A phenylalanine in a helix near the end of the chain marks the site, with a strand, a loop and a second helix close by. The protein is the phosphohistidine phosphatase SixA from Bdellovibrionales, the target for our 83-residue minibinder.

The target's sequence is: MELIIIRHAVAEEREDFAKKGLEDQLRPLTLKGRKRMQKVCVRLRDYVKDFDVIVSSPLTRARQTAEIVSQIYYEKKVLEIPELVPQSPPQAFVKWLRTQGRNYKRIAIVGHEPHLSILASYMLSGKAESFIDLKKSGVISLELESFSHAEAGTAELIFSIPPKFLAD

The starting binder is: MKKEIIAEVEEDGKISKVPLTVTKLSENKYRMEVKTPSGQAVRMNPKKEFLKFVIKYAKDKVVSLLKKGVEISIPKEELEKVL

Every structure and every change in binding described here is computed, and none is measured. Each step mutates the best design so far, which we call the template.

We begin with Lys52Glu/Val54Ile/Leu65Glu. In the binder's helix, Lys52 has no steady partner and Val54 rests on target Phe165, while Leu65, in a loop, grazes target Ser160. True or false: would these mutations boost predicted affinity? False; it drops sharply. Ile54 still meets Phe165. Glu65 forms a salt bridge with target Lys135 but sits near the negative Asp133, so repulsion may contribute, though the three mutations are not separated.

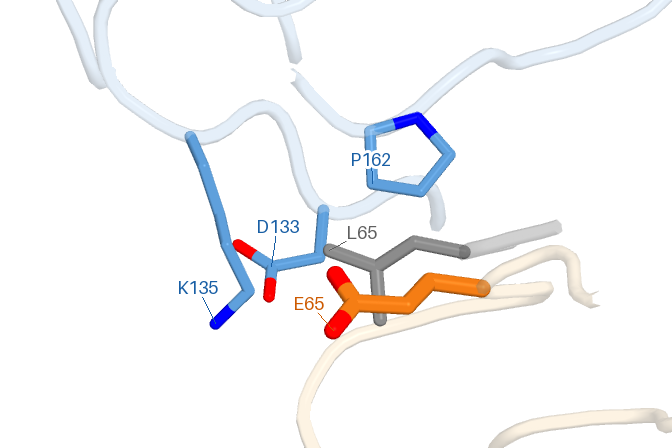
Leu65Glu beside target Asp133, Lys135 and Pro162, with the old side chain gray, the new one orange and target residues blue. Each close-up shows one of several predicted models, with close polar atoms joined by dashes; the discussion ignores those that don't recur across predictions.

Val62, on a binder strand, just reaches target Phe165. Does Val62Phe retain, exceed or fall short of the template's predicted binding? It exceeds it, and becomes the template. The new ring also only brushes Phe165, and binder Glu49 leaves target Tyr47, so the contacts do not explain the gain.

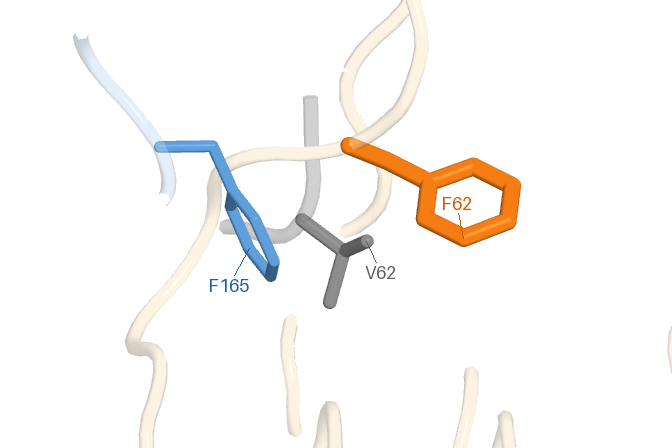
Val62Phe beside target Phe165.

On another binder strand, Lys29 forms a salt bridge with target Glu156. True or false: would Lys29Phe outperform the template in predicted binding? False; the two roughly tie, and we keep lysine. Phe29 skims target Ile158. New contacts, from binder Lys47 to target Glu2 and binder Lys68 to target Phe131, may offset the lost bridge.

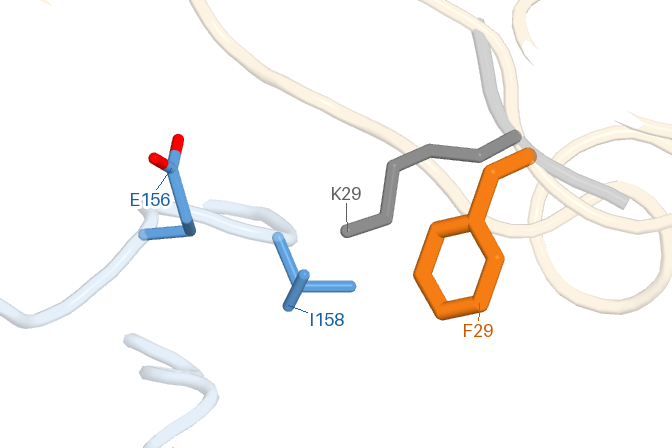
Lys29Phe with target Glu156 and Ile158.

Now take Phe53Leu/Leu66Lys/Glu71Lys. The binder's helical Phe53 lies against target Arg43, Asp46, Tyr47 and Leu166, its loop residue Leu66 shares a backbone hydrogen bond with target Asp133, and its strand residue Glu71 pairs with target Lys164. Would predicted binding get worse or better? Far worse. The variant cannot be placed reliably on the target. A smaller side chain at 53 and a positive charge facing Lys164 are both plausible causes.

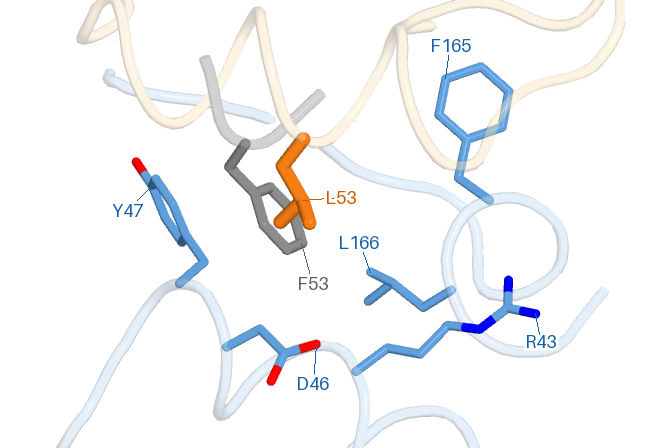
Phe53Leu with target Arg43, Asp46, Tyr47, Phe165 and Leu166.

Consider Lys47His/Val54Ile/Tyr57Trp. Binder Lys47 makes a salt bridge from a loop to target Glu143. Along the helix, Val54 touches target Phe165, and Tyr57 leans on target Arg43 and Asp46. Is this variant predicted to be a poorer binder than the template? No, a better one, and all three mutations carry forward.

His47 hydrogen-bonds to Glu143, Ile54 stays on Phe165, and Trp57 keeps both of the tyrosine's neighbours while hydrogen-bonding to Asp46. Binder Lys68 also settles against target Phe131. Tryptophan offers a broad face and a hydrogen-bond donor, which probably suits this patch, but this step alone cannot assign the credit.

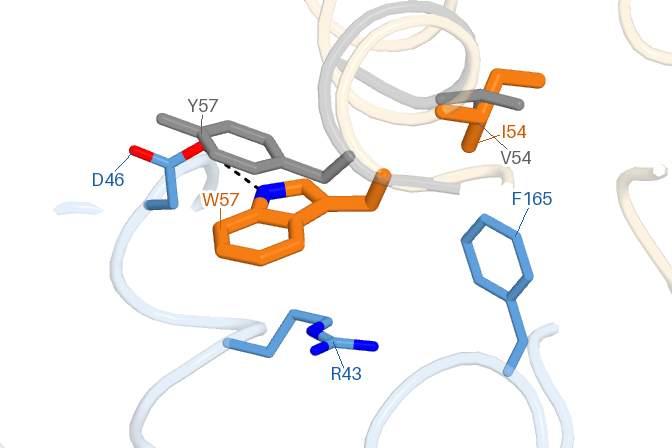
Tyr57Trp and Val54Ile with target Arg43, Asp46 and Phe165.

The next step is Phe62Val/Val63Lys/Lys68Ile. In this template, strand residue Phe62 rests on target Phe165, and Val63 on target Pro162 and Lys164. Binder Lys68 lies along the target loop from Phe131 to Asp133, bonding backbone to backbone with Phe131. Is it true that these mutations would raise predicted affinity? No; it falls steeply. Val62 and Lys63 find no steady partners, Ile68 keeps only its packing on Phe131, and binder Leu65 loses a hydrogen bond to target Ser160. Lost nonpolar contact, with a new lysine near Lys164, may loosen this whole stretch.

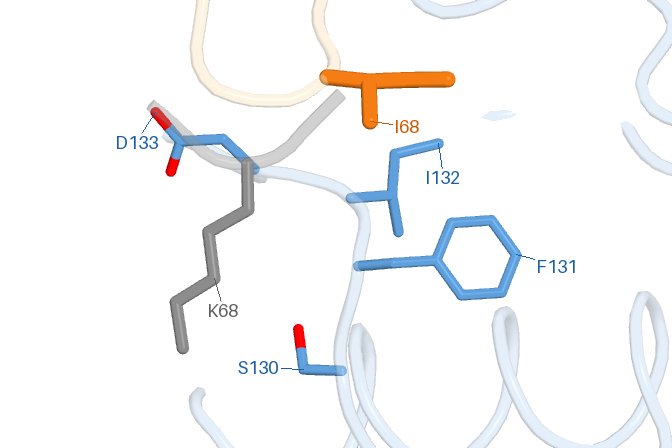
Lys68Ile with target Ser130, Phe131, Ile132 and Asp133.

In the binder's helix, Phe50 nestles among target Tyr47, Phe159 and Ile161, while loop residues Ala58 and Val70 lightly touch target Phe165 and Asp133, respectively. Does Phe50Val/Ala58Glu/Val70Met match, exceed or fall short of the template's modelled binding? It falls far short. No dependable complex emerges. Valine may be too short to fill the ring's place, and glutamate may be unwelcome beside Phe165.

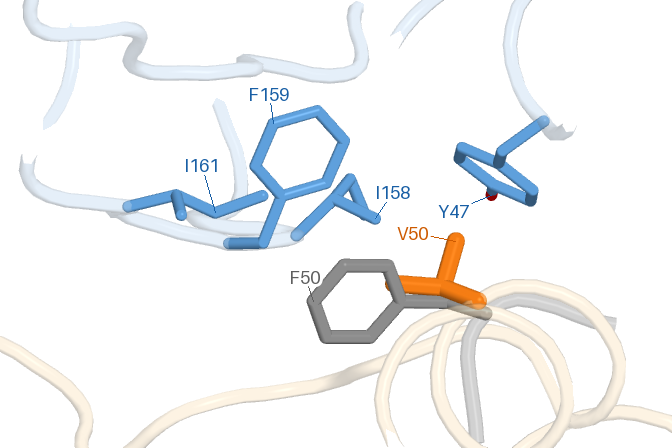
Phe50Val, laid onto the template's pose, with target Tyr47, Ile158, Phe159 and Ile161.

The binder has its own Arg43, on a strand, grazing target Leu157. Its Ile54 sits on target Phe165, and its Lys68 follows the target's Phe131 loop. True or false: would Arg43Ile/Ile54Ala/Lys68Ile beat the template in computed binding? False; it trails by a wide margin. Its position on the target is uncertain. Alanine probably covers less of Phe165, and Lys68Ile has now appeared in two large losses, though never alone.

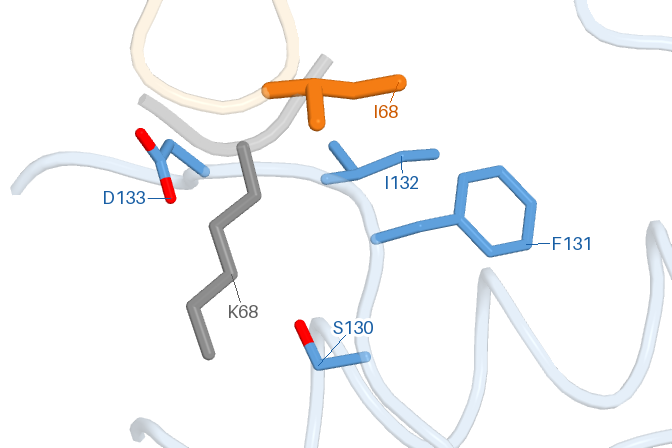
Lys68Ile beside the target loop from Ser130 to Asp133.

Turn to Arg43Tyr/Asn45Leu/Ser64His. Binder Arg43 skims target Leu157, while Asn45, in a loop, hydrogen-bonds to target Glu156 and pairs backbones with Leu157. Strand residue Ser64 hydrogen-bonds to the backbone of target Ser160. Would these mutations make expected binding worse or better? Much worse. With no trustworthy structure, we can only infer that leucine forfeits a side-chain hydrogen bond, or that histidine crowds the target's backbone.

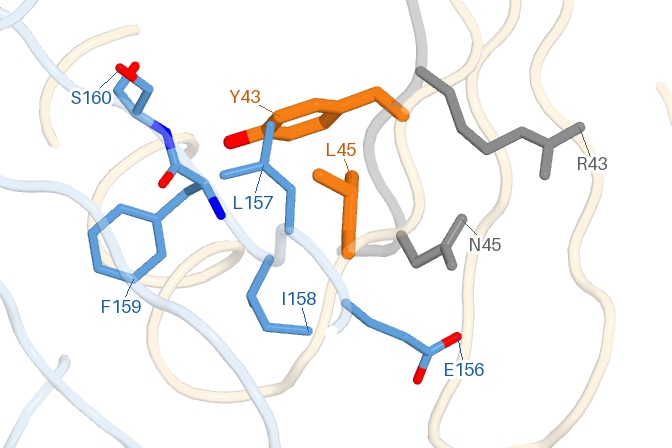
Asn45Leu and Arg43Tyr, laid onto the template's pose, with the target strand from Glu156 to Ser160.

Now consider Gln40Pro/Phe53Ile/Val70Ala. In the binder's loops, Gln40 has no steady partner and Val70 just reaches target Asp133. Phe53 covers target Arg43, Asp46, Tyr47 and Leu166. Is the variant a poorer binder in the prediction? No, it is better, and it becomes the template.

Ile53 touches only Asp46 and Tyr47, but binder Trp57 now reaches target Tyr47 and Leu166, and Ala58 closes onto target Phe165. This comes despite losing a salt bridge from binder Lys56 to target Asp46, and Val63's contact with target Lys164. Perhaps the smaller residue lets the tryptophan settle in, although the loop mutations could also contribute.

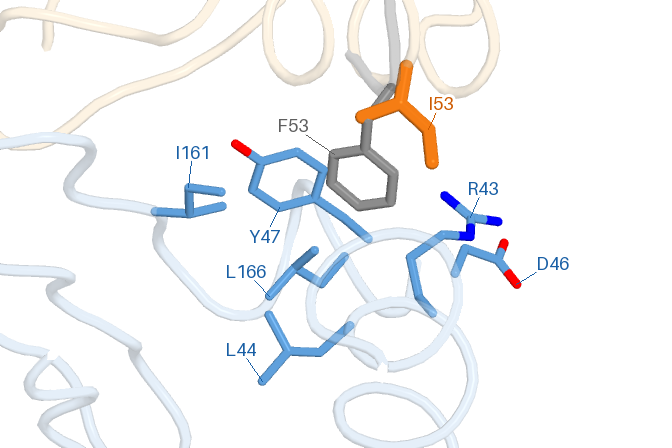
Phe53Ile with target Arg43, Leu44, Asp46, Tyr47, Ile161 and Leu166.

Binder Lys29 now bridges target Glu143 and Glu156, His47 hydrogen-bonds to that same Glu143, and Val63 rests on target Pro162. True or false: would Lys29Arg/His47Tyr/Val63Ala lift predicted affinity? False; it declines greatly. The binder has no clear placement. Arginine keeps the charge, so extra bulk near the glutamates or lost packing on Pro162 seems the likelier cause.

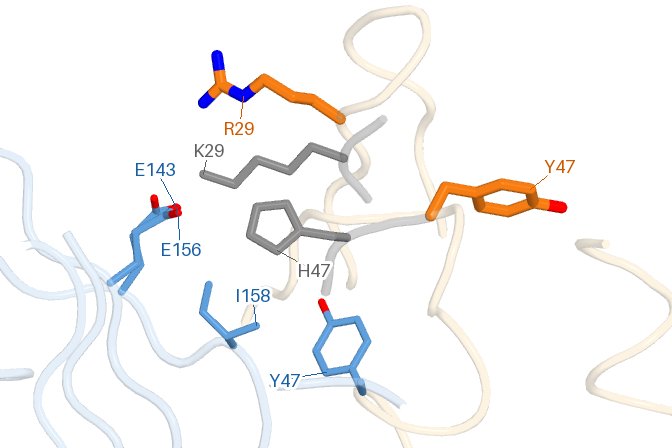
Lys29Arg and His47Tyr, laid onto the template's pose, with target Tyr47, Glu143, Glu156 and Ile158.

Return to binder Ser64 and its hydrogen bond to the backbone of target Ser160. Does Ser64Ile retain, surpass or fall below the template's predicted binding? It falls far below. This single mutation leaves no convincing complex. Isoleucine has no hydroxyl and adds a branched group, and either difference could matter so near a backbone.

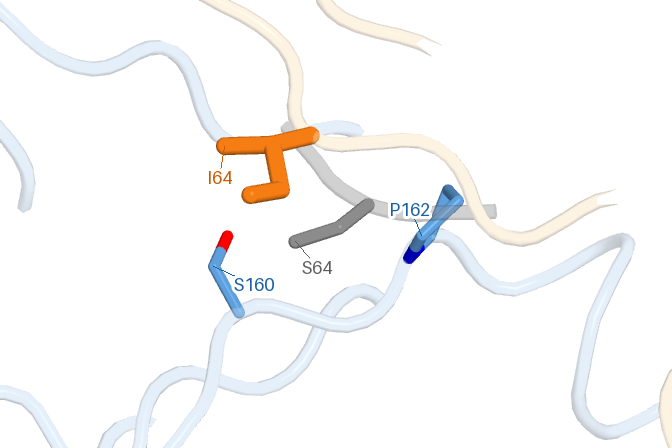
Ser64Ile with target Ser160 and Pro162.

Ser64Asp puts a polar side chain in place of that same contact with target Ser160. Is it true that this variant would outperform the template in modelled binding? No; it does far worse. Again the docking is unresolved, so polarity alone seems insufficient. If serine donates its hydrogen bond to a backbone carbonyl, a charged aspartate could not stand in.

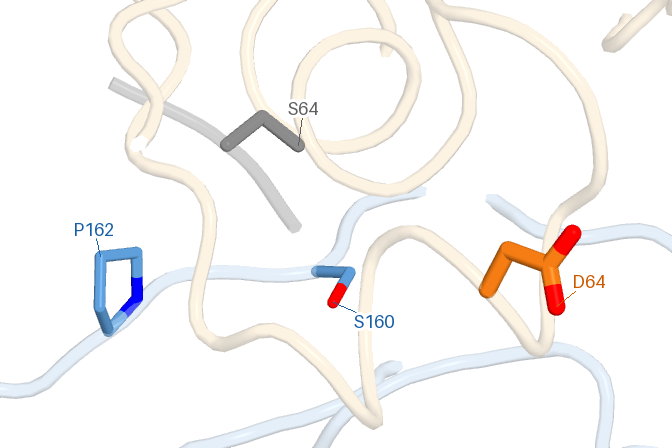
Ser64Asp, laid onto the template's pose, with target Ser160 and Pro162.

Asn45Met/Phe62Leu/Ser64Thr alters the binder's links to target Glu156 and Leu157, to Phe165, and to Ser160, respectively. Would predicted binding be better or worse? Worse, by a lot. No reliable arrangement is found. Threonine keeps a hydroxyl, and its extra methyl may not fit, but losing the amide at 45 or the ring at 62 could equally be responsible.

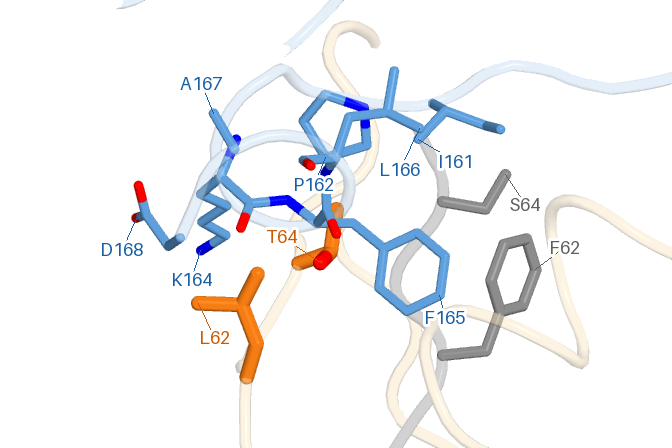
Phe62Leu and Ser64Thr, laid onto the template's pose, with target residues including Pro162, Lys164 and Phe165.

Binder Trp57 spans target Arg43, Asp46, Tyr47, Phe165 and Leu166, and hydrogen-bonds to Asp46. Is Trp57Tyr expected to be a poorer binder than the template? Yes, much poorer. Tyrosine keeps Arg43, Asp46 and the hydrogen bond but gives up the rest, and binder His47 loses its bond to target Glu143. This mutation stands alone, so the tryptophan itself matters here, probably because its larger ring system reaches both target helices.

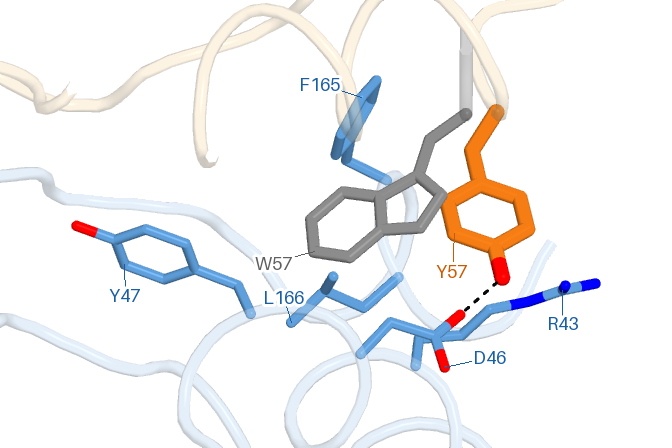
Trp57Tyr with target Arg43, Asp46, Tyr47, Phe165 and Leu166.

Take Ile53Phe/Trp57Tyr/Leu65Glu. Binder Ile53 touches target Asp46 and Tyr47, and Trp57 spans both target helices. Binder Leu65 lies against target Asp133, Lys135 and Pro162, with its backbone bonded to Ser160. True or false: would this combination boost predicted affinity? False; it goes down, though less severely than with Trp57Tyr alone. Phe53 reaches target Arg43 and Leu166 again, perhaps partly making up for the smaller Tyr57. Glu65 gains a salt bridge with Lys135 but loses Pro162 and the bonds to Ser160.

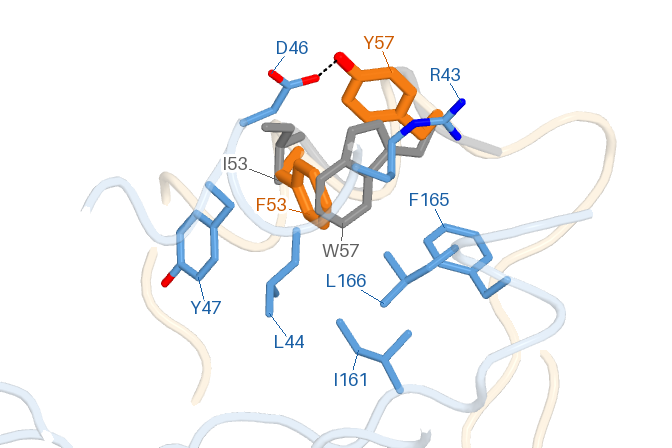
Trp57Tyr and Ile53Phe with target residues including Arg43, Asp46, Tyr47, Phe165 and Leu166.

The best design therefore carries Gln40Pro/Lys47His/Phe53Ile/Val54Ile/Tyr57Trp/Val62Phe/Val70Ala. It is predicted to bind far better than the starting design, and its interface is modelled with confidence.

Its sequence is: MKKEIIAEVEEDGKISKVPLTVTKLSENKYRMEVKTPSGPAVRMNPHKEFLKIIIKWAKDKFVSLLKKGAEISIPKEELEKVL

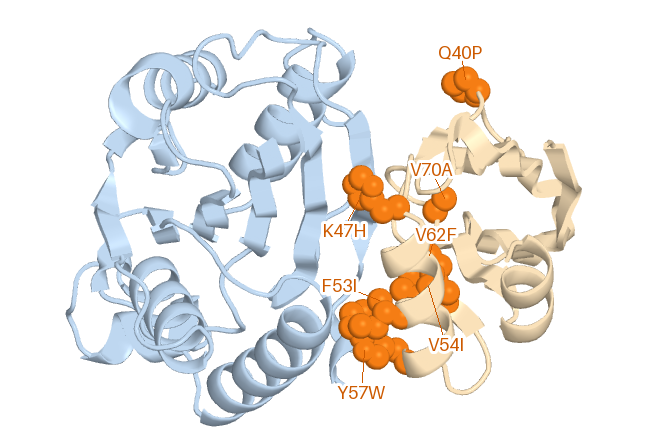
The whole final complex, with the target pale blue, the binder pale orange and side chains that differ from the start as orange spheres.

So what does this target want? The predictions favor a broad nonpolar surface over its Tyr47, Phe165 and Leu166. On the binder, that means tryptophan at 57 and phenylalanine at 62, each supported by a single mutation. Phenylalanine at 50, isoleucine at 53 and 54, and alanine at 58 complete the surface, though their evidence comes from combined mutations.

Along the target's strands, the predictions favor serine at binder position 64, bonded to the backbone of target Ser160. Less certainly, they favor nonpolar Val63 and Leu65 on either side of it, and hydrogen-bonding Asn45 and His47 facing target Glu156 and Glu143. Binder Lys68 follows the target's loop in the best design, while the charge at binder position 29 appears dispensable where it is tested.

The clearest things to avoid in the binder are isoleucine or aspartate at 64 and a return to tyrosine at 57. Glutamate at 65, isoleucine at 68, and smaller side chains at 50, 54 or 63 also deserve caution, since they appear only in predicted losses, although always alongside other mutations.